Researcher: The target is the flagellar protein FliT from Aneurinibacillus: MTEEWTNQKEKLFVEFKKQTLIQLSAVREEDTWRFSQSVAACAQLIAQINQLEVQDLDGYKNTLQQIGQDIVNMRTEISNLLPAWHEKVRRKMLQEQTSRKVKNVYEEEEYIPPIFMDKRK

The starting nanobody, numbered sequentially rather than by an antibody scheme, is: QVQLAESGGGLVQAGGSLRLSCAASGRTSSIYAMGWFRQAPGKERDFVAGILVNDGSTYYADSVKGRFTITRDNYKNTLYLQMDSLKPEDTAVYYCKGFTFDPSSGTFDDVWGQGTLVTVSS

Modelled complex:
Amino acid sequence: MTEEWTNQKEKLFVEFKKQTLIQLSAVREEDTWRFSQSVAACAQLIAQINQLEVQDLDGYKNTLQQIGQDIVNMRTEISNLLPAWHEKVRRKMLQEQTSRKVKNVYEEEEYIPPIFMDKRK
Amino acid sequence: QVQLAESGGGLVQAGGSLRLSCAASGRTSSIYAMGWFRQAPGKERDFVAGILVNDGSTYYADSVKGRFTITRDNYKNTLYLQMDSLKPEDTAVYYCKGFTFDPSSGTFDDVWGQGTLVTVSS
């Protein structure tokens, strides 16, 4: 047990932060595909992070705390931005239905911030 | 570790009101968001309402907007769901969920309560 093991959990935290930033960018750019991919990636990273045991080392406590707090802050911002994006999508669908008298093709999934998404298991 | 306990479920007539409570205990400072979910018989568990701890922002499923209100008492560490204008389709087991980050163990974890049954009769 060494710096290599502790470095592994830190690498997962860094990757989780990266994927969360991708998710935030996807919300801002209204990129549905990247958003969906980043949600799936974040869910897998949480599972991997929680499977690793971490020995309490003073230096790593501060590092993991800071990265984790950055992730929490970004997930909060994503949640705050989603209502506006969801409303834009809803308005565009209503506008297309009115113009084309189009079918009810599918039920949209309800808006749910990524924090509240998942894990019906 | 965080523990959640729901209460306030019961039988109510359509058009009536009910208030659910979810008491949080343990390392409650690790909670950064909380929410209500519900599961009707034979269906998957669906999001109802959520609240962010840091700034109090709230979110609602479209089916409950304008009828349900989520609030949190920071002092008591208790989450509430005020349900007004209840309909038979609101009948479900309602679950409280807490979202936690514990920096000492480096874990992001979800905690569920045991659930409370709400039955809305026509």

Modeller: Every structure and effect here reflects a computed view of the interface, not a measurement.

Researcher: Would changing the binder's Tyr32 to Asp in CDR1, with Leu52 to Thr and Tyr59 to Trp in CDR2, hurt its grip?

Modeller: Yes, predicted binding weakens. Originally, Tyr32 touches the target's Val72 and Ile115 and hydrogen-bonds to Arg75. Leu52 meets FliT's Thr76, while Tyr59 bonds to its Ser79 and Asn80 and rests against Pro83, Pro113 and Phe116. The mutant cannot be placed reliably, so which contacts suffer is unclear.

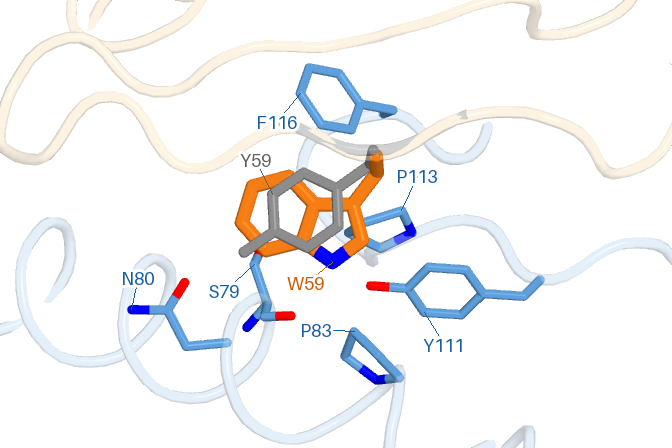
Tyr59 to Trp is overlaid on the earlier pose near FliT's Ser79 and Asn80, with the old side chain gray, the new orange and target residues blue. The close-ups each come from a single predicted structure, whose polar contacts are dashed; the description keeps to bonds found in a majority of the models.

Researcher: How do Gly35 to Lys in CDR1, Leu52 to Asn and, in CDR3, Ser104 to Gly affect the favorability of binding?

Modeller: It is predicted to fall. Only Leu52 has a steady partner beforehand, the target's Thr76. Losing that nonpolar contact may matter, as may fitting lysine into a glycine's space, but no dependable structure settles it.

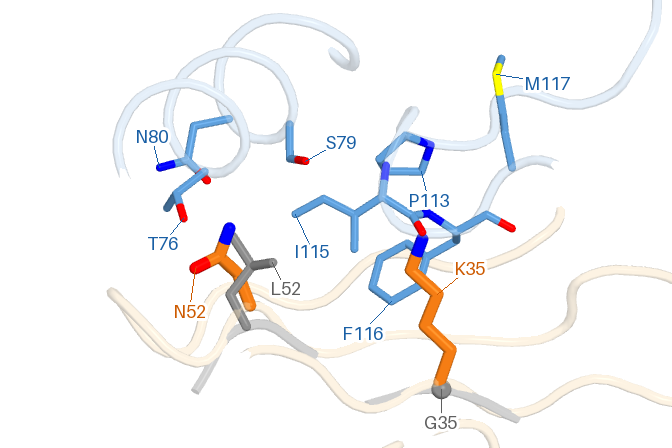
Leu52 to Asn and Gly35 to Lys are overlaid on the earlier pose near FliT's Thr76 and Phe116.

Researcher: Where does Ser57 to Ala in CDR2, with Gly106 to Asp in CDR3, stand against the current lead?

Modeller: Behind the starting design in predicted binding. Ser57 only grazes the target's Asn80, and Gly106 bonds through its backbone to the target's Lys9. The new geometry is uncertain, but aspartate may be a poor match for FliT's nearby nonpolar Phe13 and Leu64.

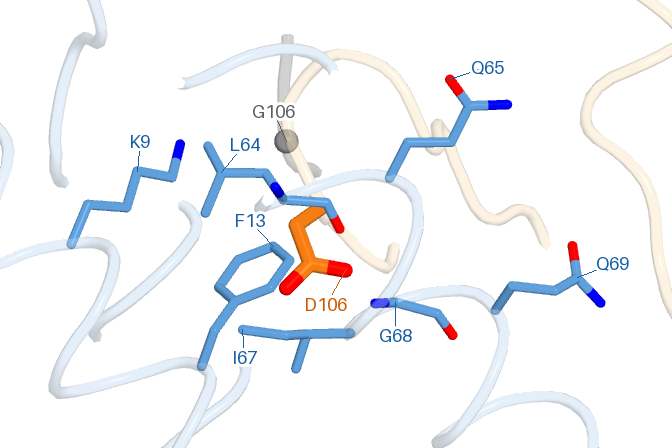
Gly106 to Asp is overlaid on the earlier pose near FliT's Lys9, Phe13 and Leu64.

Researcher: Would Ser57 to Tyr, with Asp109 to Gln in CDR3, loosen the hold?

Modeller: Yes, binding is expected to weaken. The original residues merely brush the target's Asn80 and Asn50, respectively, and the mutant's placement is unresolved, so the contacts do not explain this.

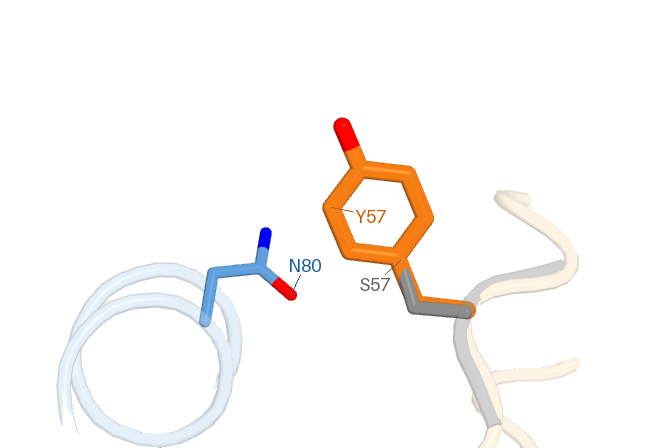
Ser57 to Tyr is overlaid on the earlier pose beside FliT's Asn80.

Researcher: What do Tyr32 to Leu and, in CDR3, Phe101 to Met do to the energetics of binding?

Modeller: Modelled binding becomes far less favorable, with no trustworthy arrangement. In the current lead, Phe101 lies across the target's Phe13, Gln65, Gly68 and Val72. Both replacements are hydrophobic, which suggests that ring shape, or Tyr32's bond to FliT's Arg75, matters beyond greasiness.

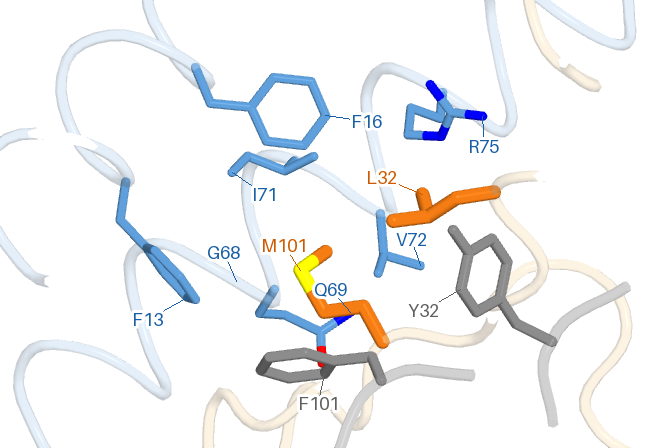
Phe101 to Met and Tyr32 to Leu appear with FliT's Phe13, Val72 and Arg75.

Researcher: Where do Phe99 to Glu, Pro103 to Gly and Thr107 to Glu, all in CDR3, leave the binder?

Modeller: Far behind the current lead in predicted binding. Phe99 normally covers the target's Ile115 and Phe116, Pro103 meets its Gln65, and Thr107 skims its Asn50. A charge against that hydrophobic pair could be costly, though three substitutions and an uncertain structure prevent assigning blame.

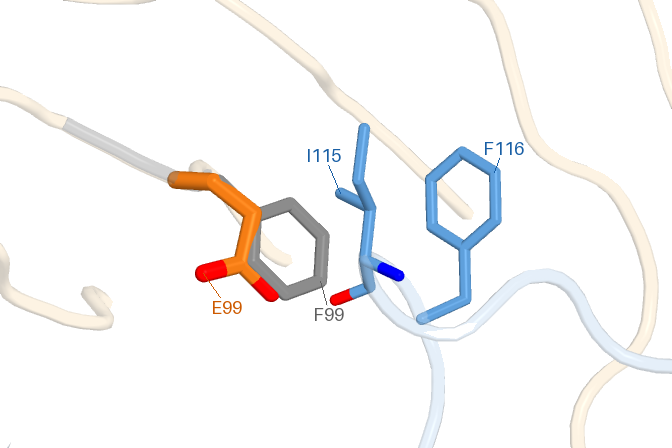
Phe99 to Glu is overlaid on the earlier pose beside FliT's Ile115 and Phe116.

Researcher: Would Asn54 to Arg in CDR2, with Ser104 to Asn, hurt the grip?

Modeller: No, predicted binding improves, and this mutant becomes the current lead. Neither old residue has a steady partner, whereas Arg54 hydrogen-bonds to the target's Asn73 and Asn104 to its Lys61. Longer polar side chains seem to bridge gaps, though neither earns separate credit. The binder's Leu52 also gains contact with FliT's Phe116 as framework Phe37 loses it, and bonds from Tyr32 to FliT's Arg75 and Tyr59 to its Asn80 backbone disappear.

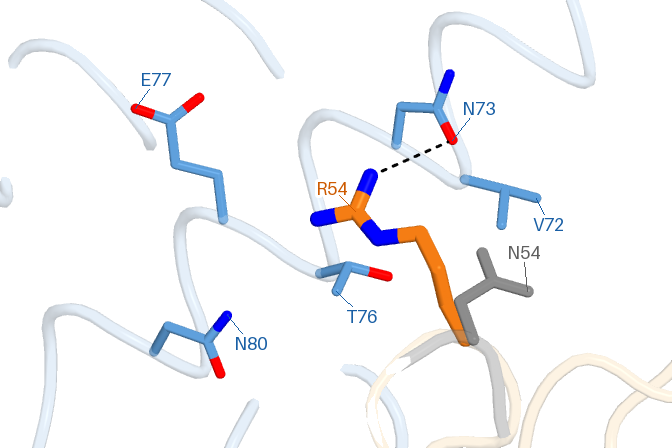
Asn54 to Arg appears with FliT's Asn73 and Thr76.

Researcher: How does binding favorability respond to Gly50 to Asp in CDR2, with Phe101 to Leu and Asp110 to Glu in CDR3?

Modeller: It drops sharply in the prediction, leaving the new contacts unknown. Gly50 sits just within reach of the target's Phe116, where aspartate may be unwelcome, and Asp110 has no steady partner. Leucine also removes the flat ring lying against FliT's Phe13, Gln65 and Gly68.

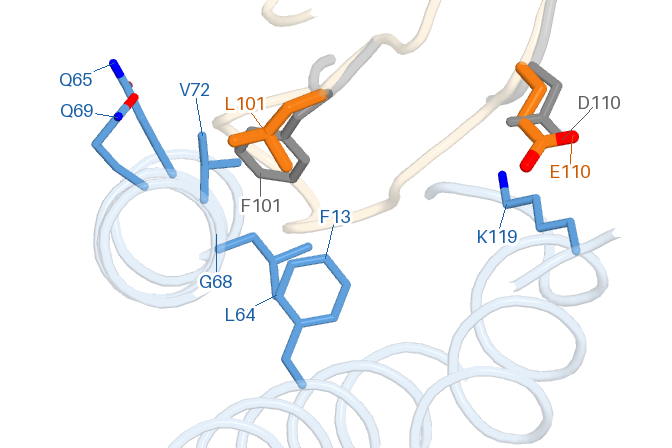
Phe101 to Leu and Asp110 to Glu are overlaid on the earlier pose near FliT's Phe13, Gly68 and Lys119.

Researcher: How does a CDR3 mutant with Phe101 to Tyr, Ser105 to Asp and Thr107 to Ser compare with the current lead?

Modeller: Its computed binding is far behind. In the lead, Ser105's backbone bonds to the target's Lys9 and Thr107 rests on its Asn50. Tyrosine keeps the ring at 101 but adds a hydroxyl that may not fit. Without a credible pose, the other substitutions remain equally suspect.

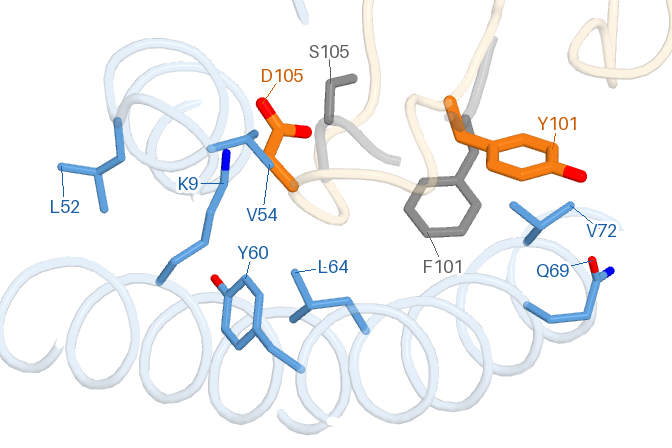
Phe101 to Tyr and Ser105 to Asp are overlaid on the earlier pose near FliT's Lys9, Leu64 and Val72.

Researcher: Would Ser57 to Ile, Tyr59 to Ile and Pro103 to Ala weaken binding?

Modeller: Yes, greatly, according to the prediction. The lead's Ser57 and Tyr59 both hydrogen-bond to the target's Asn80, which isoleucine side chains cannot do, and alanine trims the residue touching FliT's Gln65. These are plausible losses, although the mutant has no settled position.

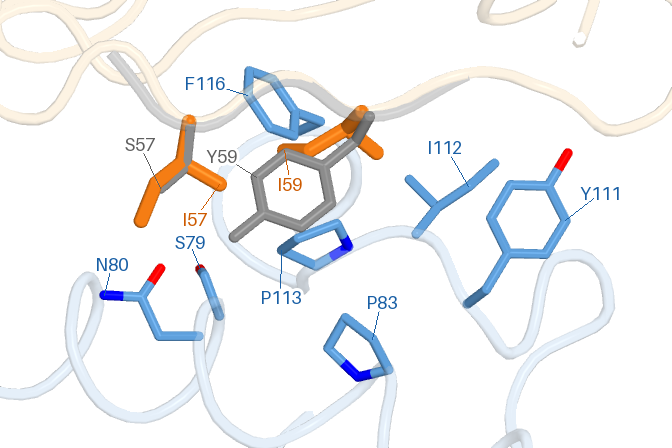
Tyr59 to Ile and Ser57 to Ile are overlaid on the earlier pose near FliT's Ser79, Asn80 and Pro113.

Researcher: How is binding favorability affected by Pro103 to Gly, Gly106 to Leu and Asp110 to Tyr?

Modeller: It is predicted to rise, and all three join the current lead. Gly103 trades packing against the target's Gln65 for a backbone hydrogen bond to it. Leu106 keeps the backbone bond to FliT's Lys9 and adds contact with its Phe13, Val54, Leu64 and Gln65, apparently filling a largely nonpolar patch. Tyr110, unlike the aspartate, lies against the target's Asp118 and Arg120, hydrogen-bonding to the latter.

Nearby, the binder's Asp109 gains a salt bridge to that arginine and Phe108 picks up FliT's Ile46 and Gly68, while Asn104 loses its bond. The credit belongs to the combination.

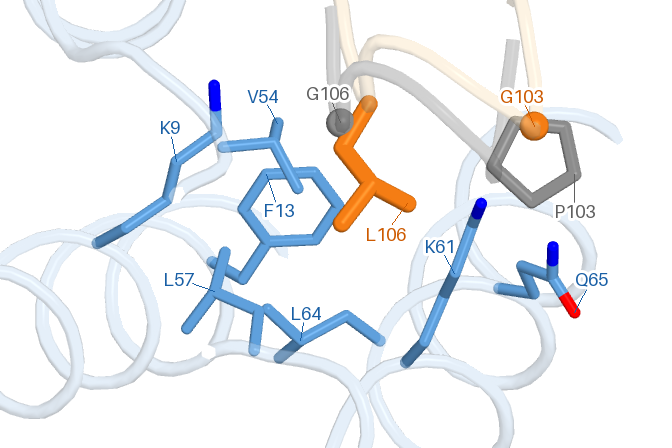
Gly106 to Leu and Pro103 to Gly appear with FliT's Phe13, Val54, Leu64 and Gln65.

Researcher: Where do Leu106 to Ser and Phe108 to Gln, both in CDR3, stand?

Modeller: Far behind the current lead in expected binding. Phe108 nestles among the target's Phe13, Phe16, Ile46, Gly68 and Ile71, with a backbone bond to Asn50. Making both it and Leu106 polar probably strips away a hydrophobic anchor, though no reliable complex emerges to show this.

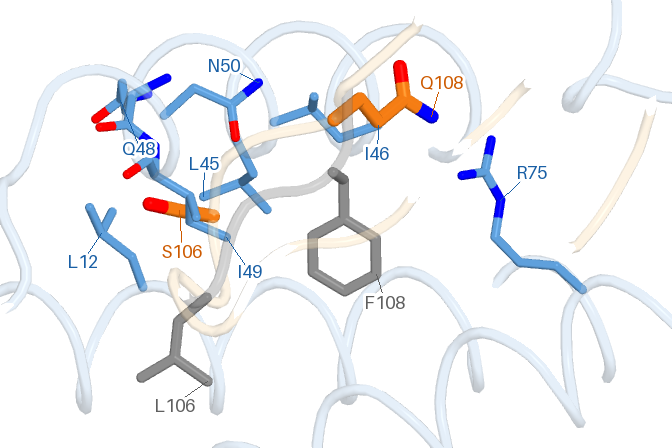
Phe108 to Gln and Leu106 to Ser are overlaid on the earlier pose near FliT's Ile46, Ile49 and Asn50.

Researcher: Would Tyr59 to Arg, Asn104 to Asp and Tyr110 to Trp cost the binder any grip?

Modeller: Yes, modelled binding weakens despite new contacts. Asp104 turns a glancing touch into a salt bridge with the target's Lys61. Arg59 keeps the bonds to FliT's Ser79 and Asn80 but packs against Pro83 instead of Ser79, Pro113 and Phe116. Trp110 touches the target's Ile46, Met117 and Asp118 but gives up Arg120. What the tyrosines provide may outweigh the gains.

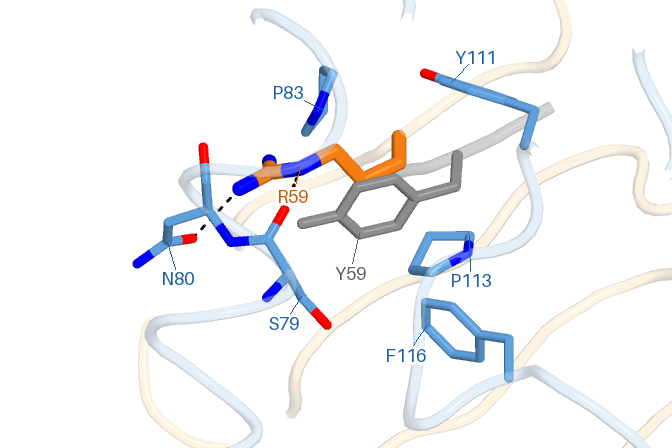
Tyr59 to Arg appears with FliT's Asn80, Pro83 and Phe116.

Researcher: What happens to binding favorability with Ser105 to Leu and Thr107 to Tyr?

Modeller: It is computed to fall steeply. These small residues flank Leu106 and meet the target's Lys9 and Asn50. Bulkier ones may unseat the loop, but their contacts cannot be read with confidence.

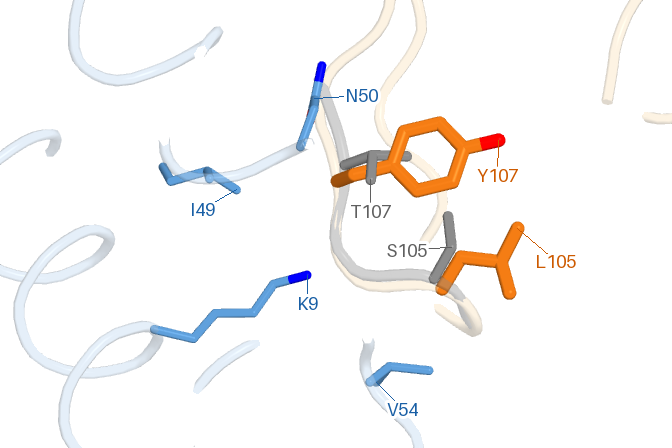
Thr107 to Tyr and Ser105 to Leu appear with FliT's Lys9 and Asn50.

Researcher: Where does Phe99 to Asp, combined with Ser105 to Leu and Thr107 to Tyr, stand against the current lead?

Modeller: Far behind in predicted binding, again without a clear placement. Aspartate removes the ring covering the target's Ile115 and Phe116, but the other two substitutions already do badly together, so its own cost is unknown.

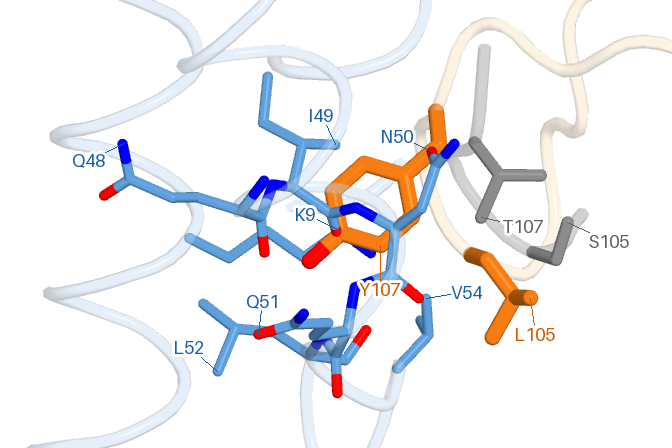
Thr107 to Tyr and Ser105 to Leu are overlaid on the earlier pose near FliT's Lys9, Ile49 and Asn50.

Researcher: Which design is best overall?

Modeller: The one carrying Asn54 to Arg, Pro103 to Gly, Ser104 to Asn, Gly106 to Leu and Asp110 to Tyr. Its predicted binding is far better than the start's, with moderate confidence in the interface. Its sequence is: QVQLAESGGGLVQAGGSLRLSCAASGRTSSIYAMGWFRQAPGKERDFVAGILVRDGSTYYADSVKGRFTITRDNYKNTLYLQMDSLKPEDTAVYYCKGFTFDGNSLTFDYVWGQGTLVTVSS

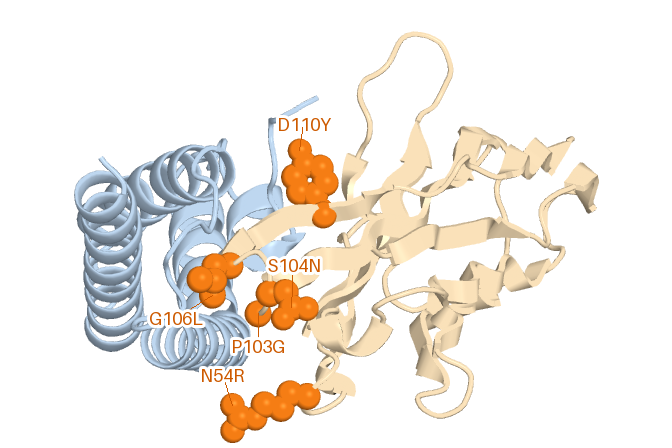
The whole final complex shows FliT in pale blue and the binder in pale orange, with side chains that differ from the start as orange spheres.

Researcher: What does this target want from a binder?

Modeller: The predictions favor hydrophobic cover in two places. The binder's Phe101, Leu106 and Phe108 gather around Phe13 on FliT's helices, while its Ala33, Phe47, Leu52, Tyr59 and Phe99 surround FliT's Phe116.

Around these, they favor polar partners: Arg54 for the target's Asn73, Asp55 and Ser57 for its Asn80, and Asp109 for its Arg120. Tyrosines at binder positions 32, 59 and 110 each both pack and hydrogen-bond in the final design, and Gly103 offers its backbone to FliT's Gln65.

They disfavor replacing Phe101, even conservatively, putting acidic residues at 99, making 106 and 108 polar, or enlarging 105 and 107 together. Since every mutant combines substitutions, each preference for a single position remains an inference.